Scientist: The target is an Hpt domain-containing protein from Gammaproteobacteria: MPDSINTQMVNDLKELMEDDFSILLETFISDANARLEDLQSAITNNDAEQLKQVAHAFKGSSANLGASKLSEICFSLENLGRESKLENAPAIYAELATEYHAVREYFTSLL

The starting nanobody, numbered sequentially along its chain, is: QVQLQESGGGLVQPGGSLRLSCAASGTDYGVLVAGWYRQAPGKERELVASIIFDSYKKYAESVEGRFTISRDNVKNTLYLQMNSLKPEDTAMYYCRDKLSGSWGQGTQVTVSS

A model of the two together, with the target as the first chain:
């Protein structure tokens, strides 16, 4: 858990955001839950463009909150979408879901 | 370092509209926690609108219903759509990346009757 998250960066964000820190984490979780559904739909529908676009956004929000491993997995999905190699996407999606649930548990513990 | 460039300001009559843009560079992941601020002559800089990722948006009471903050994640560009402009909206408008603390240099909006 801590190795997948830059906890110093999270602590810095808490000080920077002050009263908005809870909103930042809650917004990340709400967006991420929707994006997981969108990624699964893109894979099911063989929609490479949607896979790329949603993974790109999830990559950015994850990196901004110090969830480096999550962001790297999102980058892998983004590349699969860019290259239209969706046959490999289900395995990477499973890895993403596992890492996201760990990140969500950690962020929830800070609320 | 995150660098921000505002554009889209200008002179407009009351009731008119403008769309401000804030192009961001120097970031691998975009400017996702951001805001528009304004400073009128003789006043302190105030928050006008803020955005966290795609789903959280907050507005100053004086602009709610008239201004809309948005972002194009592909272009890494933040927008402020300003409708029903009033003379009291006259100010220098700045975008800010709240995570890095970076500011743009500003774009002037003048609403003149």
């Amino acid at each position: 858990m801590p190795d997948s998250i830059n906890t110093q960066m999270v602590n810095d964000l808490k000080e920077l955001m002050e009263d908005d820190f809870s909103i930042l984490l809650e917004t990340f979780i709400s967006d991420a839950n929707a994006r997981l559904e969108d990624l699964q739909s893109a894979i099911t529908n063989n929609d490479a463009e949607q896979l790329k676009q949603v993974a790109h956004a999830f990559k950015g929000s994850s990196a901004n909150l110090g969830a480096s491993k999550l962001s790297e997995i999102c980058f892998s999905l983004e590349n699969l979408g860019r290259e239209s190699k969706l046959e490999n996407a289900p395995a990477i999606y499973a890895e993403l879901a596992t890492e996201y649930h760990a990140v969500r548990e950690y962020f929830t513990s800070l609320l | 370092q995150v660098q921000l460039q505002e554009s889209g300001g200008g002179l407009v009559q009351p009731g008119g509209s403008l769309r401000l843009s804030c192009a961001a560079s120097g970031t691998d992941y975009g400017v996702l926690v951001a805001g528009w601020y304004r400073q009128a002559p003789g006043k302190e800089r105030e928050l006008v609108a803020s955005i966290i990722f795609d789903s959280y948006k907050k507005y100053a009471e004086s602009v709610e219903g008239r201004f809309t903050i948005s972002r194009d994640n592909v272009k890494n560009t933040l927008y402020l759509q300003m409708n029903s402009l009033k003379p009291e909206d006259t100010a220098m408008y700045y975008c800010r990346d709240k995570l890095s603390g970076s500011w743009g240099q500003g774009t002037q909006v003048t609403v003149s009757s």

Where do they meet?

Colleague: On the target's helices. The binder's CDR2 loop covers target I23, L24, T27 and F28, with polar links to D31 and R35. CDR1 lies around target G60, and CDR3 reaches target N64. All structures and binding effects here are computed estimates that experiments would need to confirm.

Scientist: The first step is I52H with F53K. Both original residues touch target L24 and T27, and F53 also meets F28, S61 and L65. Is the variant better, worse or the same?

Colleague: Far worse, as predicted, with no reliable placement on the target. Polar and charged groups probably suit this largely hydrophobic patch poorly, though neither substitution is isolated.

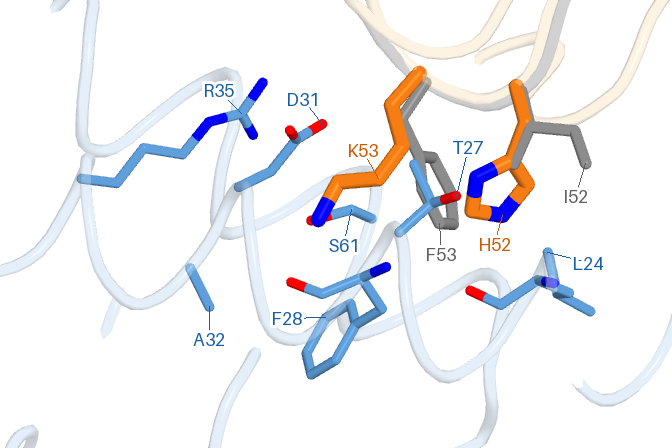
I52H and F53K are overlaid on the earlier pose near target L24, T27 and F28, with old side chains gray, new ones orange and target residues blue. Each close-up shows one of several predicted models, with close polar atoms joined by dashes; the text follows the consensus of the predictions, so the two can differ.

Scientist: Binder K98 grazes target L16, and S100 has no lasting contact. True or false: K98I with S100G weakens binding.

Colleague: True, predicted binding is weaker. The bound arrangement is uncertain, so contacts cannot explain why.

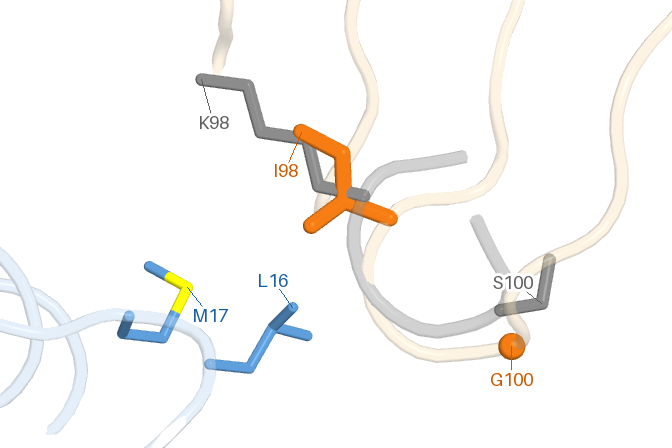
K98I and S100G are shown near target L16 and M17.

Scientist: Evaluate G30F with F53S: better binder, worse or equivalent? G30 brushes target N64, while F53 occupies the patch around target F28.

Colleague: A worse binder, computationally. F30 meets target G60 and makes a backbone hydrogen bond to N64, while S53 hydrogen-bonds to target D31. Binder L32 shifts toward target L24 and L65, and binder Y56 loses target T27. The new bonds may not repay the lost packing.

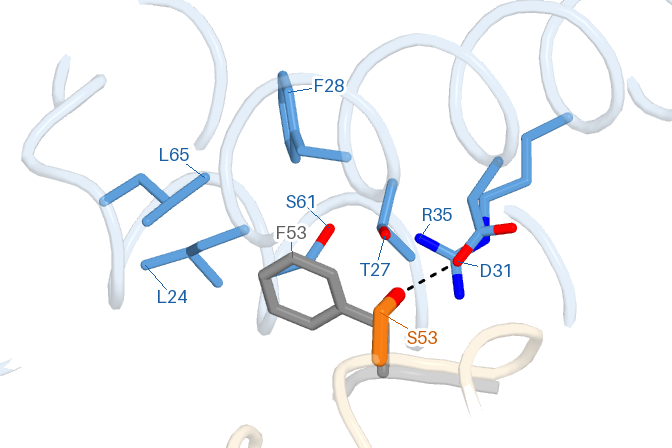
F53S is shown with target T27, F28 and D31.

Scientist: Binder Y29 rests against target K59, G60 and A63. Would Y29F be a gain or a loss?

Colleague: A predicted gain, and it is carried forward. F29 covers target H56, K59 and G60, while binder I52 gains target I23 and binder K98 gains target M17. Dropping the hydroxyl may let the ring settle more comfortably against the helix.

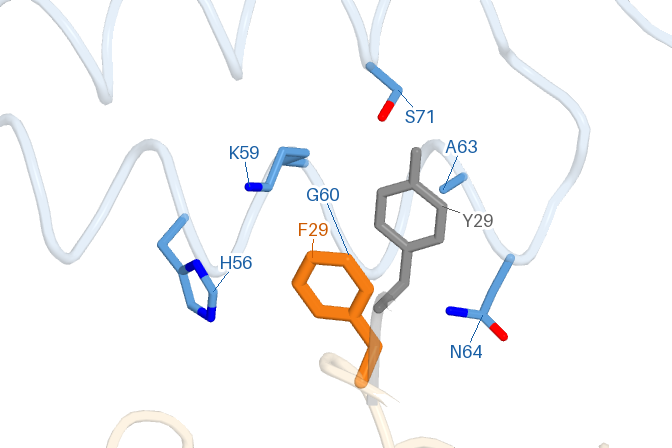
Y29F is shown with target H56, K59 and G60.

Scientist: F29L replaces that ring over target H56, K59 and G60. How does it compare with the best design so far?

Colleague: It is predicted to be far worse. L29 touches only target A63, and binder K98 loses target M17. Glycine leaves a helix's surface exposed, and a flat ring probably covers it better than branched leucine.

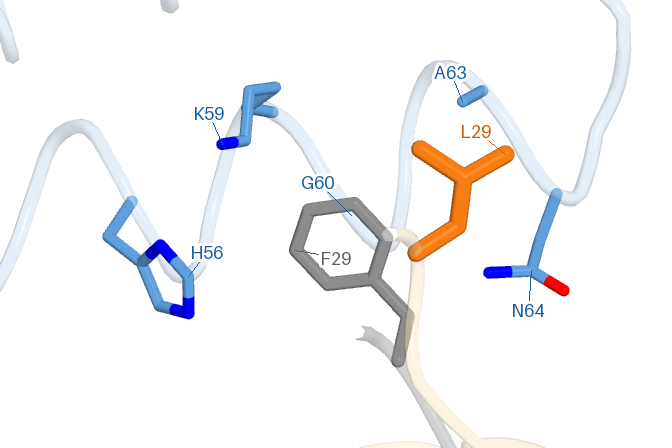
F29L is shown with target H56, G60 and A63.

Scientist: Binder L99 lies against target N64. True or false: L99F makes a weaker binder.

Colleague: True, much weaker by prediction. No dependable binding arrangement emerges. The rigid ring may be too bulky here.

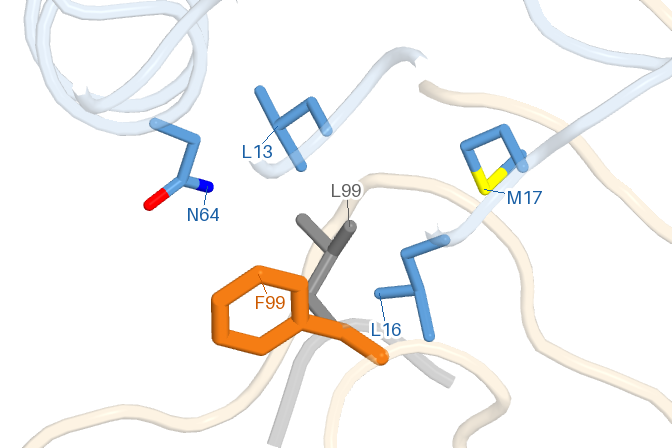
L99F is shown with target L13, L16 and N64.

Scientist: Binder L32 now touches target G60 and N64. How do you evaluate L32E?

Colleague: About equivalent in predicted binding, so leucine stays. E32 keeps target G60 and hydrogen-bonds to N64 and the backbone of S61, while binder K98 loses target M17. The bonds may just offset the cost of partly burying a charge.

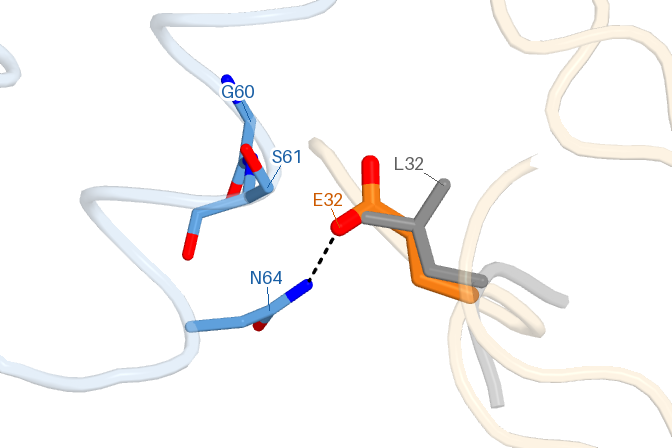
L32E is shown with target G60, S61 and N64.

Scientist: Is F53V a gain or a loss? The ring contacts target L24, T27, F28, S61 and L65.

Colleague: A computed gain, so V53 joins F29. Valine sits against target T27, F28 and D31. Binder F29 trades target H56 for A63 and a backbone hydrogen bond to N64, binder L32 trades target G60 for S61, and binder I52 leaves target I23. A smaller hydrophobic side chain apparently lets the loops reseat.

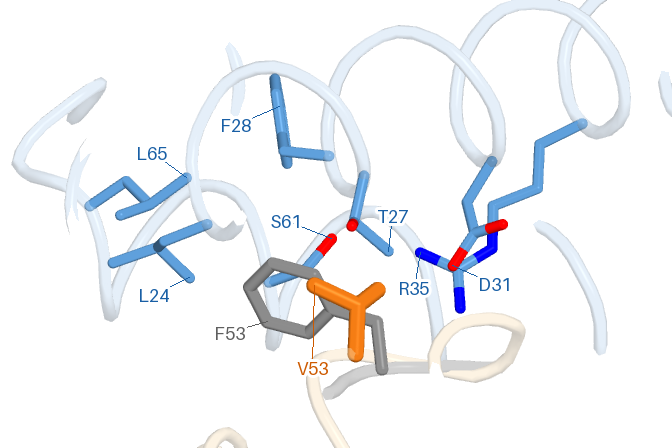
F53V is shown with target T27, F28 and D31.

Scientist: The next step pairs I52F with K98L. I52 touches target L24 and T27, and K98 touches target M17. Better, worse or the same?

Colleague: Far worse in the prediction, without a trustworthy placement. The ring could crowd the helix, or the lysine could matter; their effects are not separated.

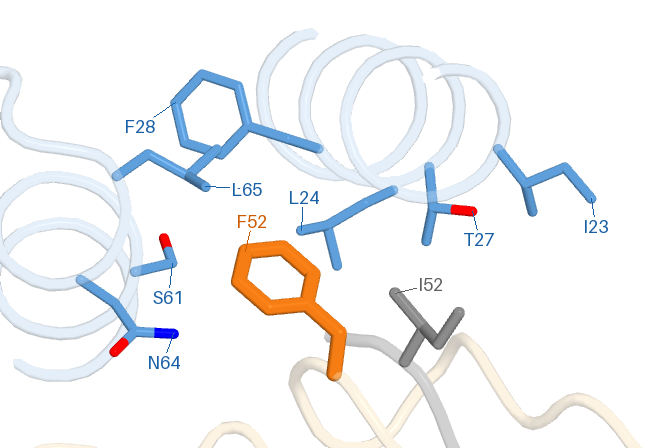
I52F is shown with target I23, L24 and T27.

Scientist: Binder L32 now nestles against target S61, N64 and L65. True or false: L32Q weakens binding.

Colleague: True, modelled binding weakens. Q32 keeps target S61 and N64 but loses L65, and binder V53 loses target F28. The polar amide probably supports this hydrophobic packing less well.

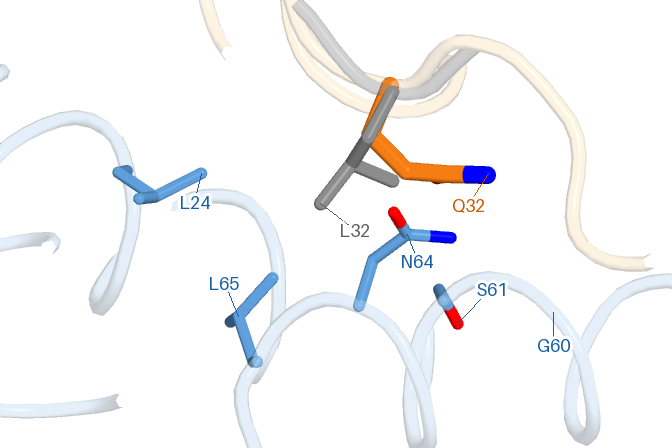
L32Q is shown with target S61, N64 and L65.

Scientist: Evaluate S55Y with Y56T. S55 hydrogen-bonds to target D31 through backbone and side chain, and Y56 covers target I23 and T27.

Colleague: A far worse binder is predicted, with no clear bound position. Losing serine's small hydrogen-bonding side chain, the neighbouring ring's cover, or both could be responsible.

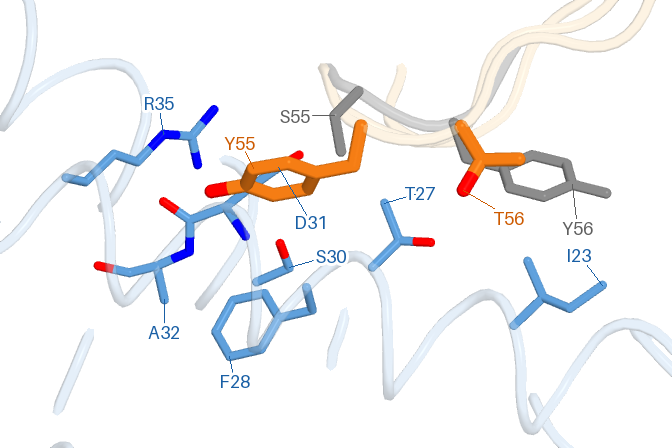
S55Y and Y56T are overlaid on the earlier pose near target I23, T27 and D31.

Scientist: Binder F29 touches target G60 and A63 and has a backbone hydrogen bond to N64, which binder G30 only skims. Would F29W with G30R be a gain or a loss?

Colleague: A large predicted loss. W29 contacts only target N64, while R30 covers target G60, hydrogen-bonds to H56 and makes a backbone hydrogen bond to N64. Those additions seemingly cannot replace a ring seated over the glycine.

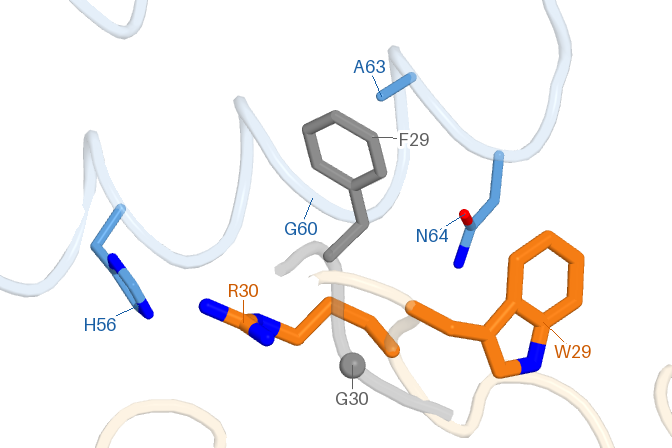
F29W and G30R are shown with target H56, G60 and N64.

Scientist: Binder L99 now contacts target L13 and N64. Is L99I better, worse or the same as the best design so far?

Colleague: About the same, as computed, so L99 stays. I99 keeps target L13 and exchanges N64 for L16, plausibly an even trade between equally sized side chains.

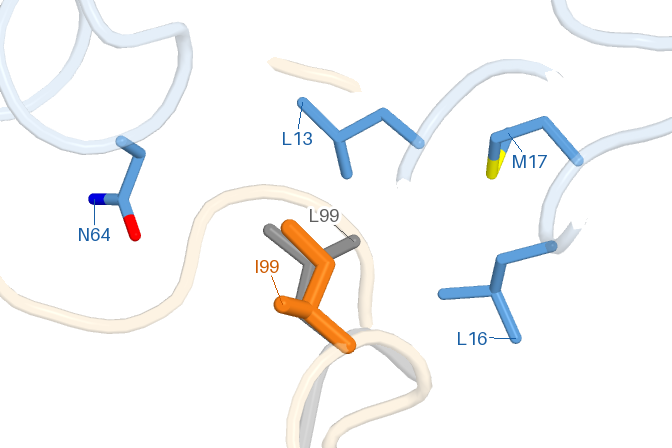
L99I is shown with target L13, L16 and N64.

Scientist: True or false: L32R, replacing the leucine against target S61, N64 and L65, makes a weaker binder.

Colleague: True, expected binding is far weaker, and no convincing complex emerges. Long, charged arginine is probably hard to accommodate there.

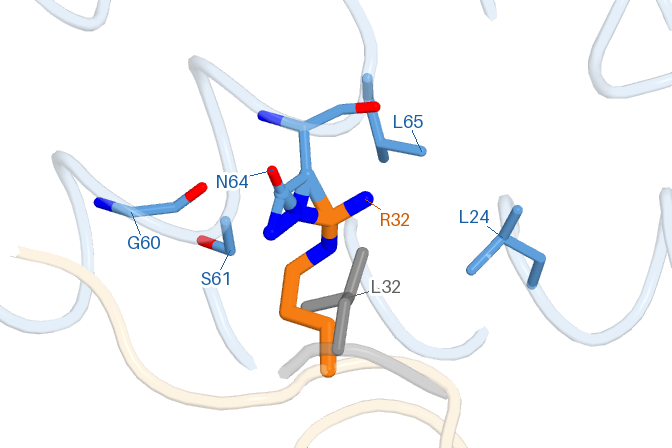
L32R is shown with target S61, N64 and L65.

Scientist: Evaluate L32Y, starting from those same leucine contacts.

Colleague: A worse binder, by prediction. Y32 touches target G60 and N64, binder V53 loses target F28, and binder L99 loses target L13. Binder R71 also approaches target R35, another positive charge. The large ring may tilt the nanobody.

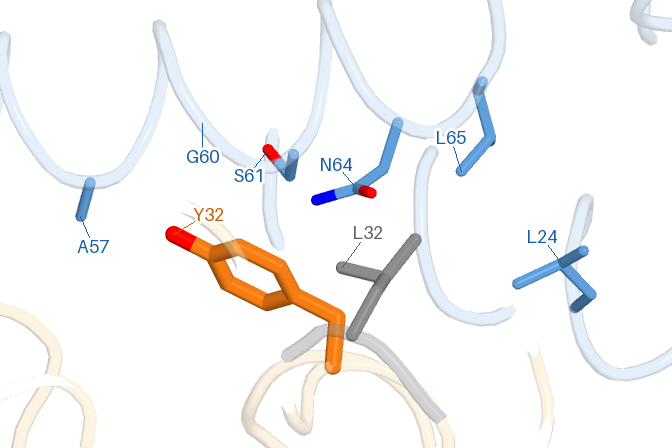
L32Y is shown with target G60, N64 and L65.

Scientist: Binder D28 has no persistent contact, and L32 still meets target S61, N64 and L65. Is D28E with L32I a gain or a loss?

Colleague: A predicted gain, and both are kept. E28 has no persistent contact either, and I32 retains target S61 and N64 without L65. The contacts do not explain the improvement, and neither substitution can take sole credit.

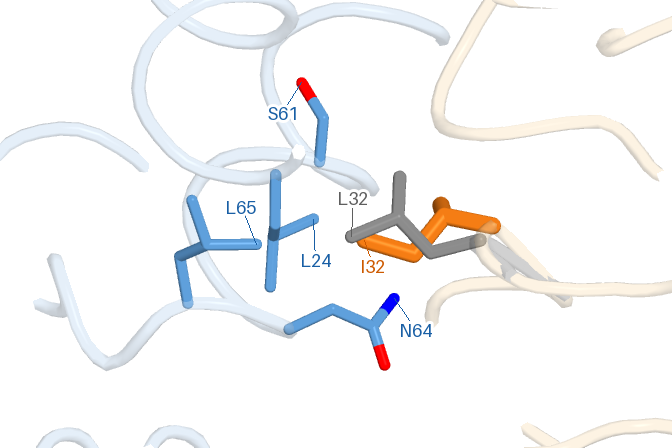
L32I is shown with target S61, N64 and L65.

Scientist: Which design is best overall?

Colleague: The one carrying D28E, Y29F, L32I and F53V. Its interface is confidently modelled, and its predicted binding is far better than at the start: QVQLQESGGGLVQPGGSLRLSCAASGTEFGVIVAGWYRQAPGKERELVASIIVDSYKKYAESVEGRFTISRDNVKNTLYLQMNSLKPEDTAMYYCRDKLSGSWGQGTQVTVSS

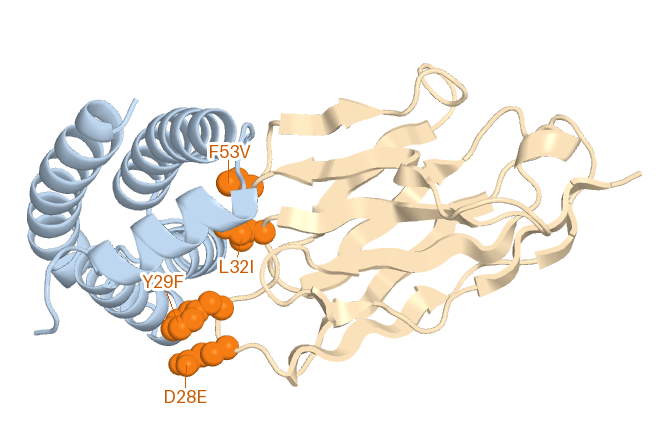
The whole final complex shows the target in pale blue and the binder in pale orange, with D28E, Y29F, L32I and F53V as orange spheres.

Scientist: What does this target want from a binder?

Colleague: The predictions favor phenylalanine at binder position 29 over target K59, G60 and A63, with backbone hydrogen bonds from positions 29 and 30 to target N64. They favor compact hydrophobic side chains elsewhere: isoleucine or leucine at 32 beside target S61, valine at 53 against target T27 and F28, and leucine or isoleucine at 99 near target L13.

The favored design also keeps binder I52 and Y56 around target T27, S55 hydrogen-bonded to target D31, and D54 in a salt bridge with target R35, despite its nearness to negatively charged D31. Binder V33 and K98 cover target M17, while framework N73 and V74 reach target H56, A57 and Q53. None of these binder residues is varied alone.

The predictions disfavor leucine at 29, a phenylalanine ring at 99, and glutamine, tyrosine or especially arginine at 32, although glutamate is tolerated there in an earlier design. Paired substitutions also suggest caution with polar residues at 52 and 53 and with large ones at 30.